# Tuning a nanobody against flagellar protein FliT

The target is flagellar protein FliT from Pseudomonadota.

Target sequence: MNSLELISLYENVAVITGNMLEAARSGNWELLEQLENDCSSRVQTIRESEIPFDLPADMRDKKVRIIKKILADDKEIRDITEPWMAQLSDLMKNSSTNRKLSNAYGAGSSA

Starting nanobody, numbered sequentially along the chain: QVQLQESGGGLVQAGGSLRLSCAASGTDDRILVAGWYRQAPGKEREFVAAISLFGRTKYADSVKGRFTISRDNAKNTVYLQMNSLKPEDTAVYYCAVIAAKPGSLEPYAYWGQGTQVTVSS

Structure prediction before any mutation:
């Protein structure tokens, strides 16, 4: 694998995570599930294929920018989805709470 | 509204195995998060395991290494594989979910009526 192929793998992941964030924001839950499967597969390919070596400085900088975008999108997706695990726990502690949850996308992340 | 079909409970000898299922049927709604909680007679409801939309899992310390939660999104179903069962695992097991309609940003919570698991010594 050369440095251009490595950067292309990271760019593909960044496109997928951007699409995942849009799917989460629009309530397209089936698409979000499909994109996560694809993302996990591509990330695994990077981990299995990447051998540490020196990149040219411009390629190293580009890789860092792409990774920062991936991590930012991942954080926003997690901010939407992680509160649901805690809300489920609260539901089961209080058996009287069989009611709709507030929309976590707008309320939890906009502060 | 989602309806949960729970199955797989029953009587088993200590050291045995059971697999619980929790399926959302008759709906296009998606299970976003699911979990199992259990309640033995005279005790408070206890967390057992949970799984997120992306397959991230969480377990109670008392079941780690013995129980495995998983999901099959094509079947809109969540499973709890229970191995190395002990008498103290005897309880009613409740499946609970956070679910949403396609296109909806308004998720809702629901739980089943429970299934009895009895582990004899």
């Amino acid at each position: 694998m050369n440095s251009l192929e490595l950067i292309s793998l990271y760019e593909n992941v960044a496109v997928i995570t951007g699409n995942m964030l849009e799917a989460a924001r629009s309530g397209n839950w089936e698409l979000l599930e499909q994109l996560e499967n694809d993302c996990s597969s591509r990330v695994q390919t990077i981990r299995e294929s990447e051998i540490p070596f020196d990149l040219p400085a411009d390629m190293r900088d580009k890789k860092v920018r792409i990774i920062k975008k991936i991590l930012a999108d991942d954080k926003e997706i997690r901010d939407i989805t992680e509160p649901w695990m805690a809300q489920l726990s609260d539901l089961m502690k209080n058996s009287s709470t069989n009611r709709k949850l507030s929309n976590a996308y707008g309320a939890g992340s906009s502060a | 509204q989602v309806q949960l079909q729970e199955s797989g409970g029953g009587l088993v000898q200590a050291g045995g195995s059971l697999r619980l299922s929790c399926a959302a049927s008759g709906t296009d709604d998606r299970i976003l998060v699911a979990g199992w909680y259990r309640q033995a007679p005279g005790k408070e409801r206890e967390f057992v395991a949970a799984i997120s939309l992306f397959g991230r899992t969480k377990y109670a310390d008392s079941v780690k290494g013995r129980f495995t939660i998983s999901r099959d999104n094509a079947k809109n179903t969540v499973y709890l594989q229970m191995n190395s069962l002990k008498p103290e695992d005897t309880a009613v097991y409740y499946c609970a979910v956070i679910a949403a309609k396609p296109g909806s940003l308004e998720p809702y919570a629901y739980w089943g009526q429970g299934t009895q698991v009895t582990v004899s010594s």

All structures and binding effects here come from computation rather than experiment.

## CDR1 and the FliT tryptophans

Binder Leu32 rests against FliT Trp29 and Trp84, while binder Pro102 grazes FliT Gly27 and Trp29. Do Leu32→Gly and Pro102→Gly together leave predicted binding better or worse than in the starting design, our first template?

Result: Much worse in the prediction, so the template stays. The variant cannot be placed reliably on FliT. Lost hydrophobic contact and looser loops are both plausible causes.

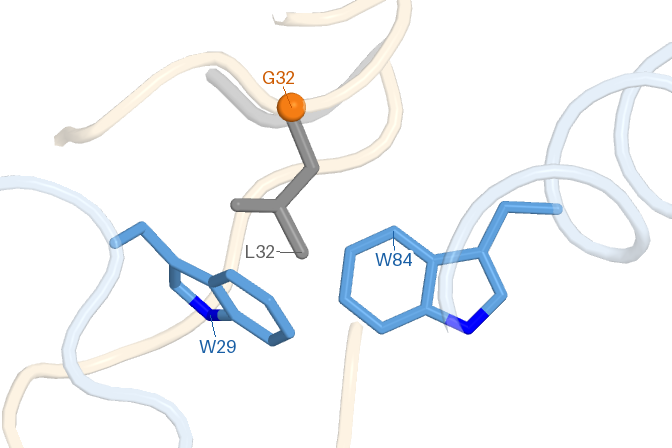
Leu32→Gly beside FliT Trp29 and Trp84, with the old side chain gray, the new residue orange and target residues blue. These views use one predicted model apiece and draw its polar contacts as dashes; the discussion ignores those that don't recur across predictions.

Leu32→Phe alone puts a ring where leucine meets those two tryptophans. Is predicted binding increased, decreased or unchanged?

Result: Sharply decreased, as modelled. Phenylalanine still touches both, but binder Val33, Ser52 and Leu53 each lose a contact as others form elsewhere. The ring may disturb the neighboring fit.

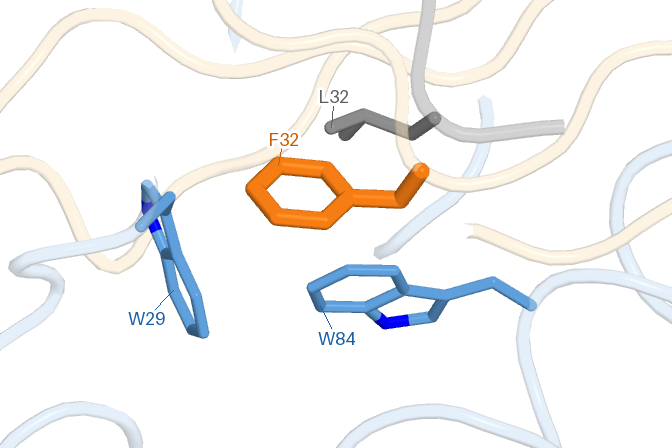
Leu32→Phe with FliT Trp29 and Trp84.

Imagine Leu32→Asn at the same site, paired with Ala109→Leu, where the binder's alanine just brushes FliT Leu91. How would affinity compare with the template's?

Result: Predicted affinity is comparable, and neither substitution is kept. The binder shifts, Asn32 retains only FliT Trp84, and Leu109 meets FliT Leu91 and Leu101. A gain at one site may offset a loss at the other.

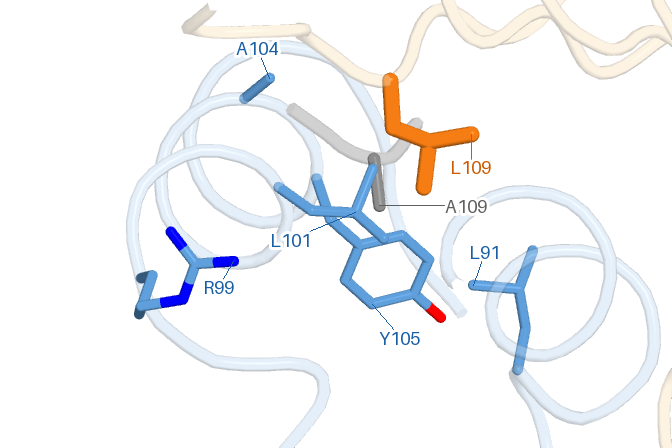
Ala109→Leu with FliT Leu91, Arg99, Leu101, Ala104 and Tyr105.

Binder Val33 sits against FliT Trp84, Met85 and Leu88. With Val33→Tyr, is the nanobody expected to bind FliT better or worse than the template does?

Result: Neither, as modelled, so valine stays. In a shifted pose, tyrosine hydrogen-bonds to FliT Thr81 and touches FliT Glu82 and Met85. It appears to trade some hydrophobic contacts for polar ones of similar value.

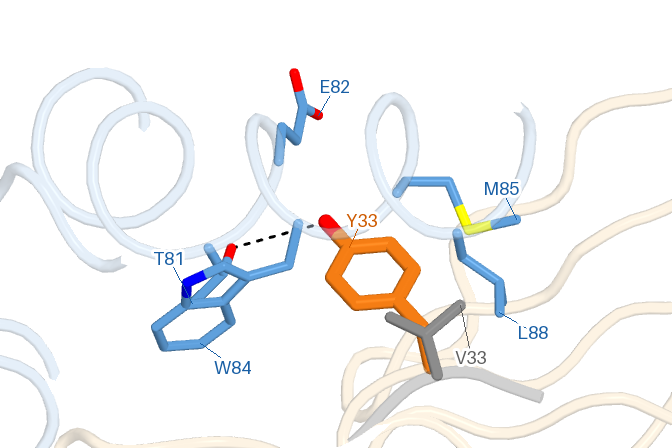
Val33→Tyr with FliT Thr81, Glu82, Trp84, Met85 and Leu88.

## Along CDR3 and CDR1

Binder Glu106, in CDR3, has no lasting contact with FliT. Does reversing its charge with Glu106→Arg increase binding, decrease it or leave it unchanged?

Result: Predicted binding is essentially unchanged, and the template stands. Arginine finds no stable partner either, which probably explains why the charge matters little.

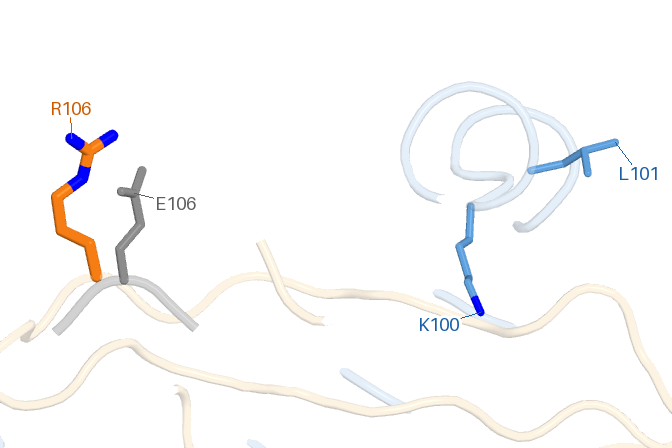
Glu106→Arg with FliT Lys100 and Leu101.

Suppose the only substitution is Ala34→Pro, at a CDR1 position that lightly touches FliT Leu88. How would affinity compare?

Result: Predicted affinity is far lower, with no dependable binding pose. Proline restricts the backbone and removes a hydrogen-bond donor, so it may distort the strand supporting CDR1.

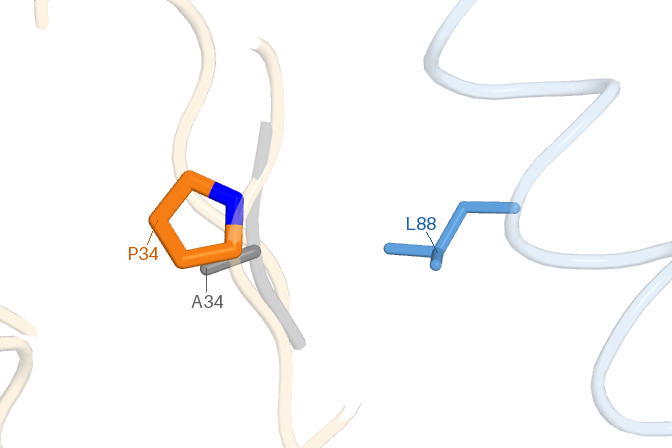
Ala34→Pro near FliT Leu88, overlaid on the template's pose.

## CDR2, CDR3 and their neighbors

Binder Arg56 forms a salt bridge with FliT Glu82, near the like-charged FliT Arg78, and binder Ala100 lies against FliT Trp29. Is binding better or worse with Arg56→Lys and Ala100→Val?

Result: Much worse in the prediction. Lysine keeps the salt bridge and valine still meets the tryptophan, but the backbone hydrogen bond between binder Gly103 and FliT Gly27 disappears. The branched valine may displace CDR3, though neither substitution is tested alone.

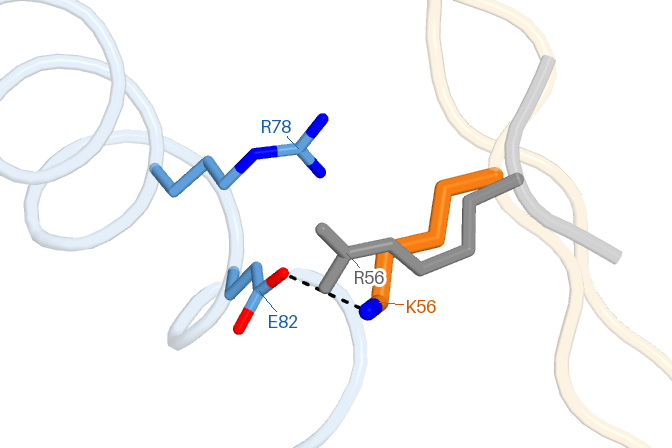
Arg56→Lys with FliT Arg78 and Glu82.

In CDR2, binder Leu53 contacts FliT Leu32 and Glu33. Would you classify binding after Leu53→Val as increased, decreased or unchanged?

Result: Predicted binding is increased, and this variant becomes the template. Valine keeps both partners as the pose shifts. Binder Tyr37 gains FliT Leu88 and Ser89, although binder Val33 loses FliT Leu88 and binder Phe54 loses FliT Glu36. The shorter side chain may let the whole face settle more comfortably.

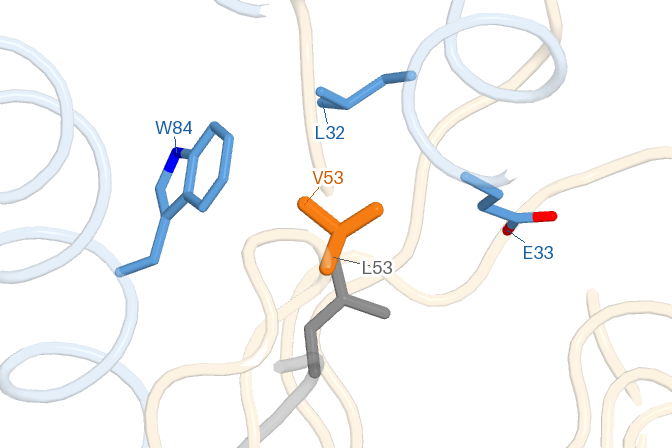
Leu53→Val with FliT Leu32, Glu33 and Trp84.

Binder Ser104, in CDR3, hydrogen-bonds through its backbone to FliT Trp29. How would a variant with only Ser104→Tyr compare in affinity?

Result: Computed affinity is far lower. The backbone bond survives and contacts even appear elsewhere, so the contacts do not explain the drop.

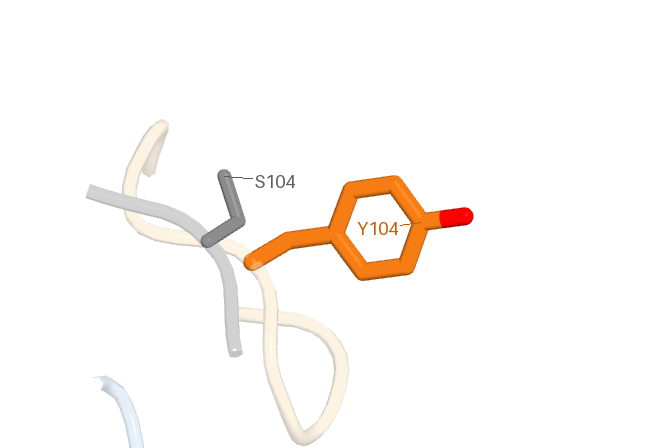
Ser104→Tyr, with no FliT residue near enough to draw.

Binder Gly35 skims FliT Leu88, and binder Pro107 skims FliT Trp84 and Tyr105. Do Gly35→Asn and Pro107→Glu leave the nanobody binding FliT better or worse than the template?

Result: Predicted binding is much worse, and no convincing pose emerges. Asparagine could crowd the end of CDR1, or losing proline could loosen CDR3.

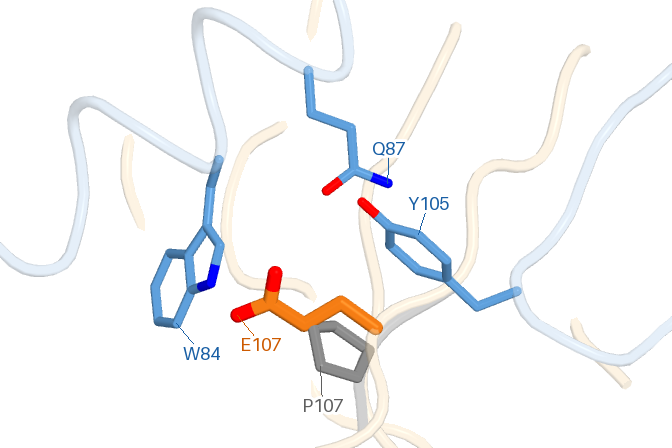
Pro107→Glu with FliT Trp84, Gln87 and Tyr105, overlaid on the template's pose.

## Around FliT Trp29

Binder Pro102 makes only glancing contact with FliT Gly27 and Trp29. Does Pro102→Glu increase binding, decrease it or leave it unchanged?

Result: Modelled binding is increased, and Glu102 joins Val53 in the template. It lies against FliT Asn28 and Trp29 and hydrogen-bonds to the backbone of FliT Trp29 and Glu30. These two begin a helix, where exposed backbone NH groups probably welcome a carboxylate.

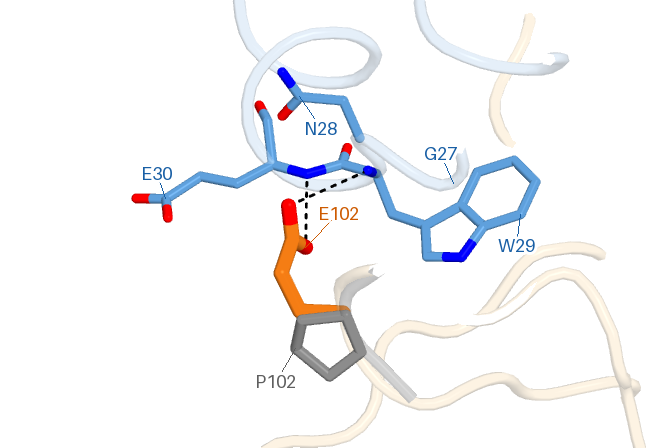
Pro102→Glu with FliT Gly27, Asn28, Trp29 and Glu30.

Binder Ala100 touches FliT Trp29, and binder Ser104 makes a backbone hydrogen bond to it. How would affinity compare after Ala100→Val and Ser104→Phe?

Result: It is predicted to be far lower. Both interactions persist, but binder Phe54 loses FliT Leu21 and Ala24, and binder Ala50 loses FliT Met85. Extra bulk at either CDR3 position may unsettle CDR2's fit.

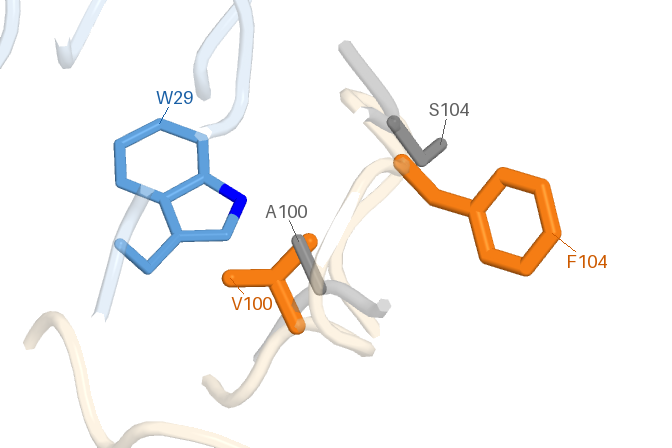
Ala100→Val and Ser104→Phe with FliT Trp29.

Binder Leu32 still contacts FliT Trp29 and Trp84. Does the Leu32→Tyr variant bind better or worse than the template?

Result: Much worse by prediction, with no trustworthy pose. Together with the phenylalanine variant, this suggests that an aromatic ring fits poorly here.

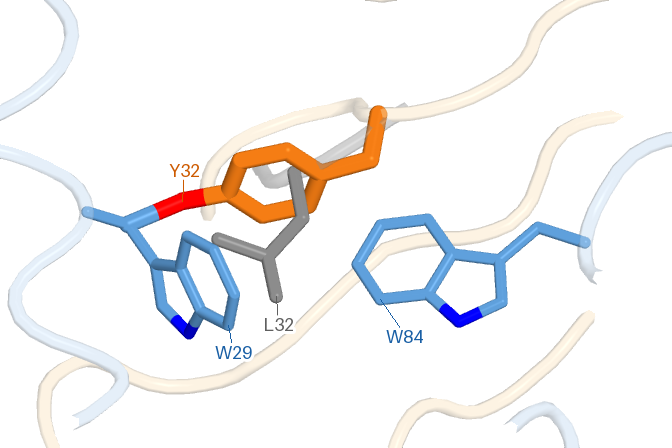
Leu32→Tyr with FliT Trp29 and Trp84.

Binder Val53 now rests on FliT Leu32 and Trp84, while binder Ser104 keeps its backbone bond to FliT Trp29. With Val53→Tyr and Ser104→Gln, is binding increased, decreased or unchanged?

Result: Predicted binding is greatly decreased. Gln104 keeps the bond, and Tyr53 touches FliT Leu32 and hydrogen-bonds to the backbone of FliT Trp29. However, the pose shifts, and binder Tyr37, Ala50 and Phe54 lose hydrophobic contacts. Either larger side chain could be responsible.

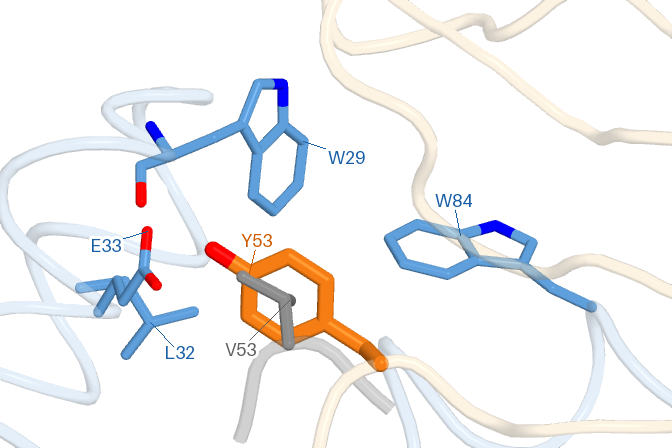
Val53→Tyr with FliT Trp29, Leu32, Glu33 and Trp84.

## The FliT surface from Trp84 to Leu91

Binder Val33 now contacts FliT Trp84 and Met85, and binder Ala109 contacts FliT Gln87. Imagine Val33→Leu together with Ala109→Gly. How would affinity compare?

Result: Predicted affinity is higher, and both substitutions enter the template. Leu33 keeps valine's partners and also reaches FliT Leu88. Gly109 makes only faint contact, while the backbone of binder Pro107 gains a hydrogen bond to FliT Gln87. Fuller hydrophobic packing, more room for CDR3, or both may help.

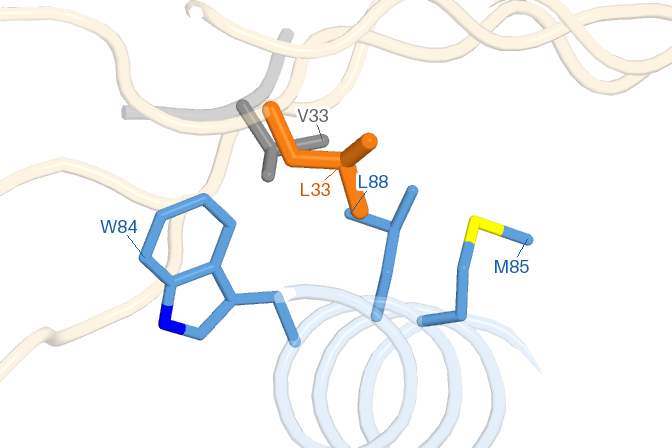
Val33→Leu with FliT Trp84, Met85 and Leu88.

Binder Tyr108 scarcely reaches FliT Gln87. Once Tyr108→Phe removes its hydroxyl, is the variant predicted to bind better or worse than the template?

Result: Neither; computed binding is about equal, and tyrosine stays. Phenylalanine makes the same light contact, suggesting that the hydroxyl contributes little.

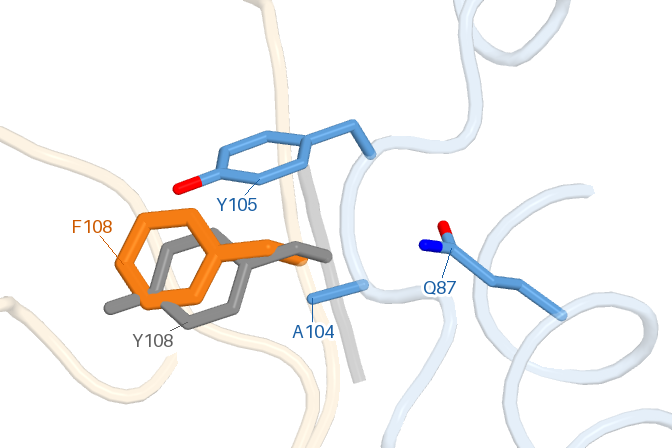
Tyr108→Phe with FliT Gln87, Ala104 and Tyr105.

## The whole interface

The best design carries Val33→Leu, Leu53→Val, Pro102→Glu and Ala109→Gly. Its interface is modelled with confidence, and its predicted binding is far better than the starting design's.

Final sequence: QVQLQESGGGLVQAGGSLRLSCAASGTDDRILLAGWYRQAPGKEREFVAAISVFGRTKYADSVKGRFTISRDNAKNTVYLQMNSLKPEDTAVYYCAVIAAKEGSLEPYGYWGQGTQVTVSS

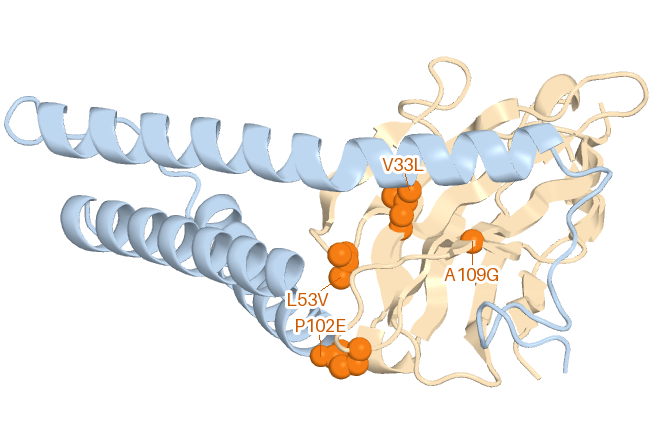
The final complex, with FliT pale blue, the binder pale orange and side chains that differ from the start as orange spheres.

The predictions favor moderately sized aliphatic side chains at the binder's center: Leu32 against FliT Trp29 and Trp84, Val53 against FliT Leu32 and Trp84, and Leu33, tested only alongside Gly109, against FliT Trp84, Met85 and Leu88. Binder Phe54, Tyr37, Ile98 and Trp111 extend the hydrophobic surface, and binder Arg30, Arg56 and Arg71 supply salt bridges, though none is tested on its own.

In CDR3, they favor Glu102 at the start of the FliT helix, small residues at 100 and 104, and backbone hydrogen bonds from Gly103 and Ser104. They argue against aromatic rings at binder position 32, proline at 34 and tyrosine at 104. Paired variants also cast doubt on valine at 100, tyrosine at 53, other large residues at 104, and replacing Gly35 and Pro107 together.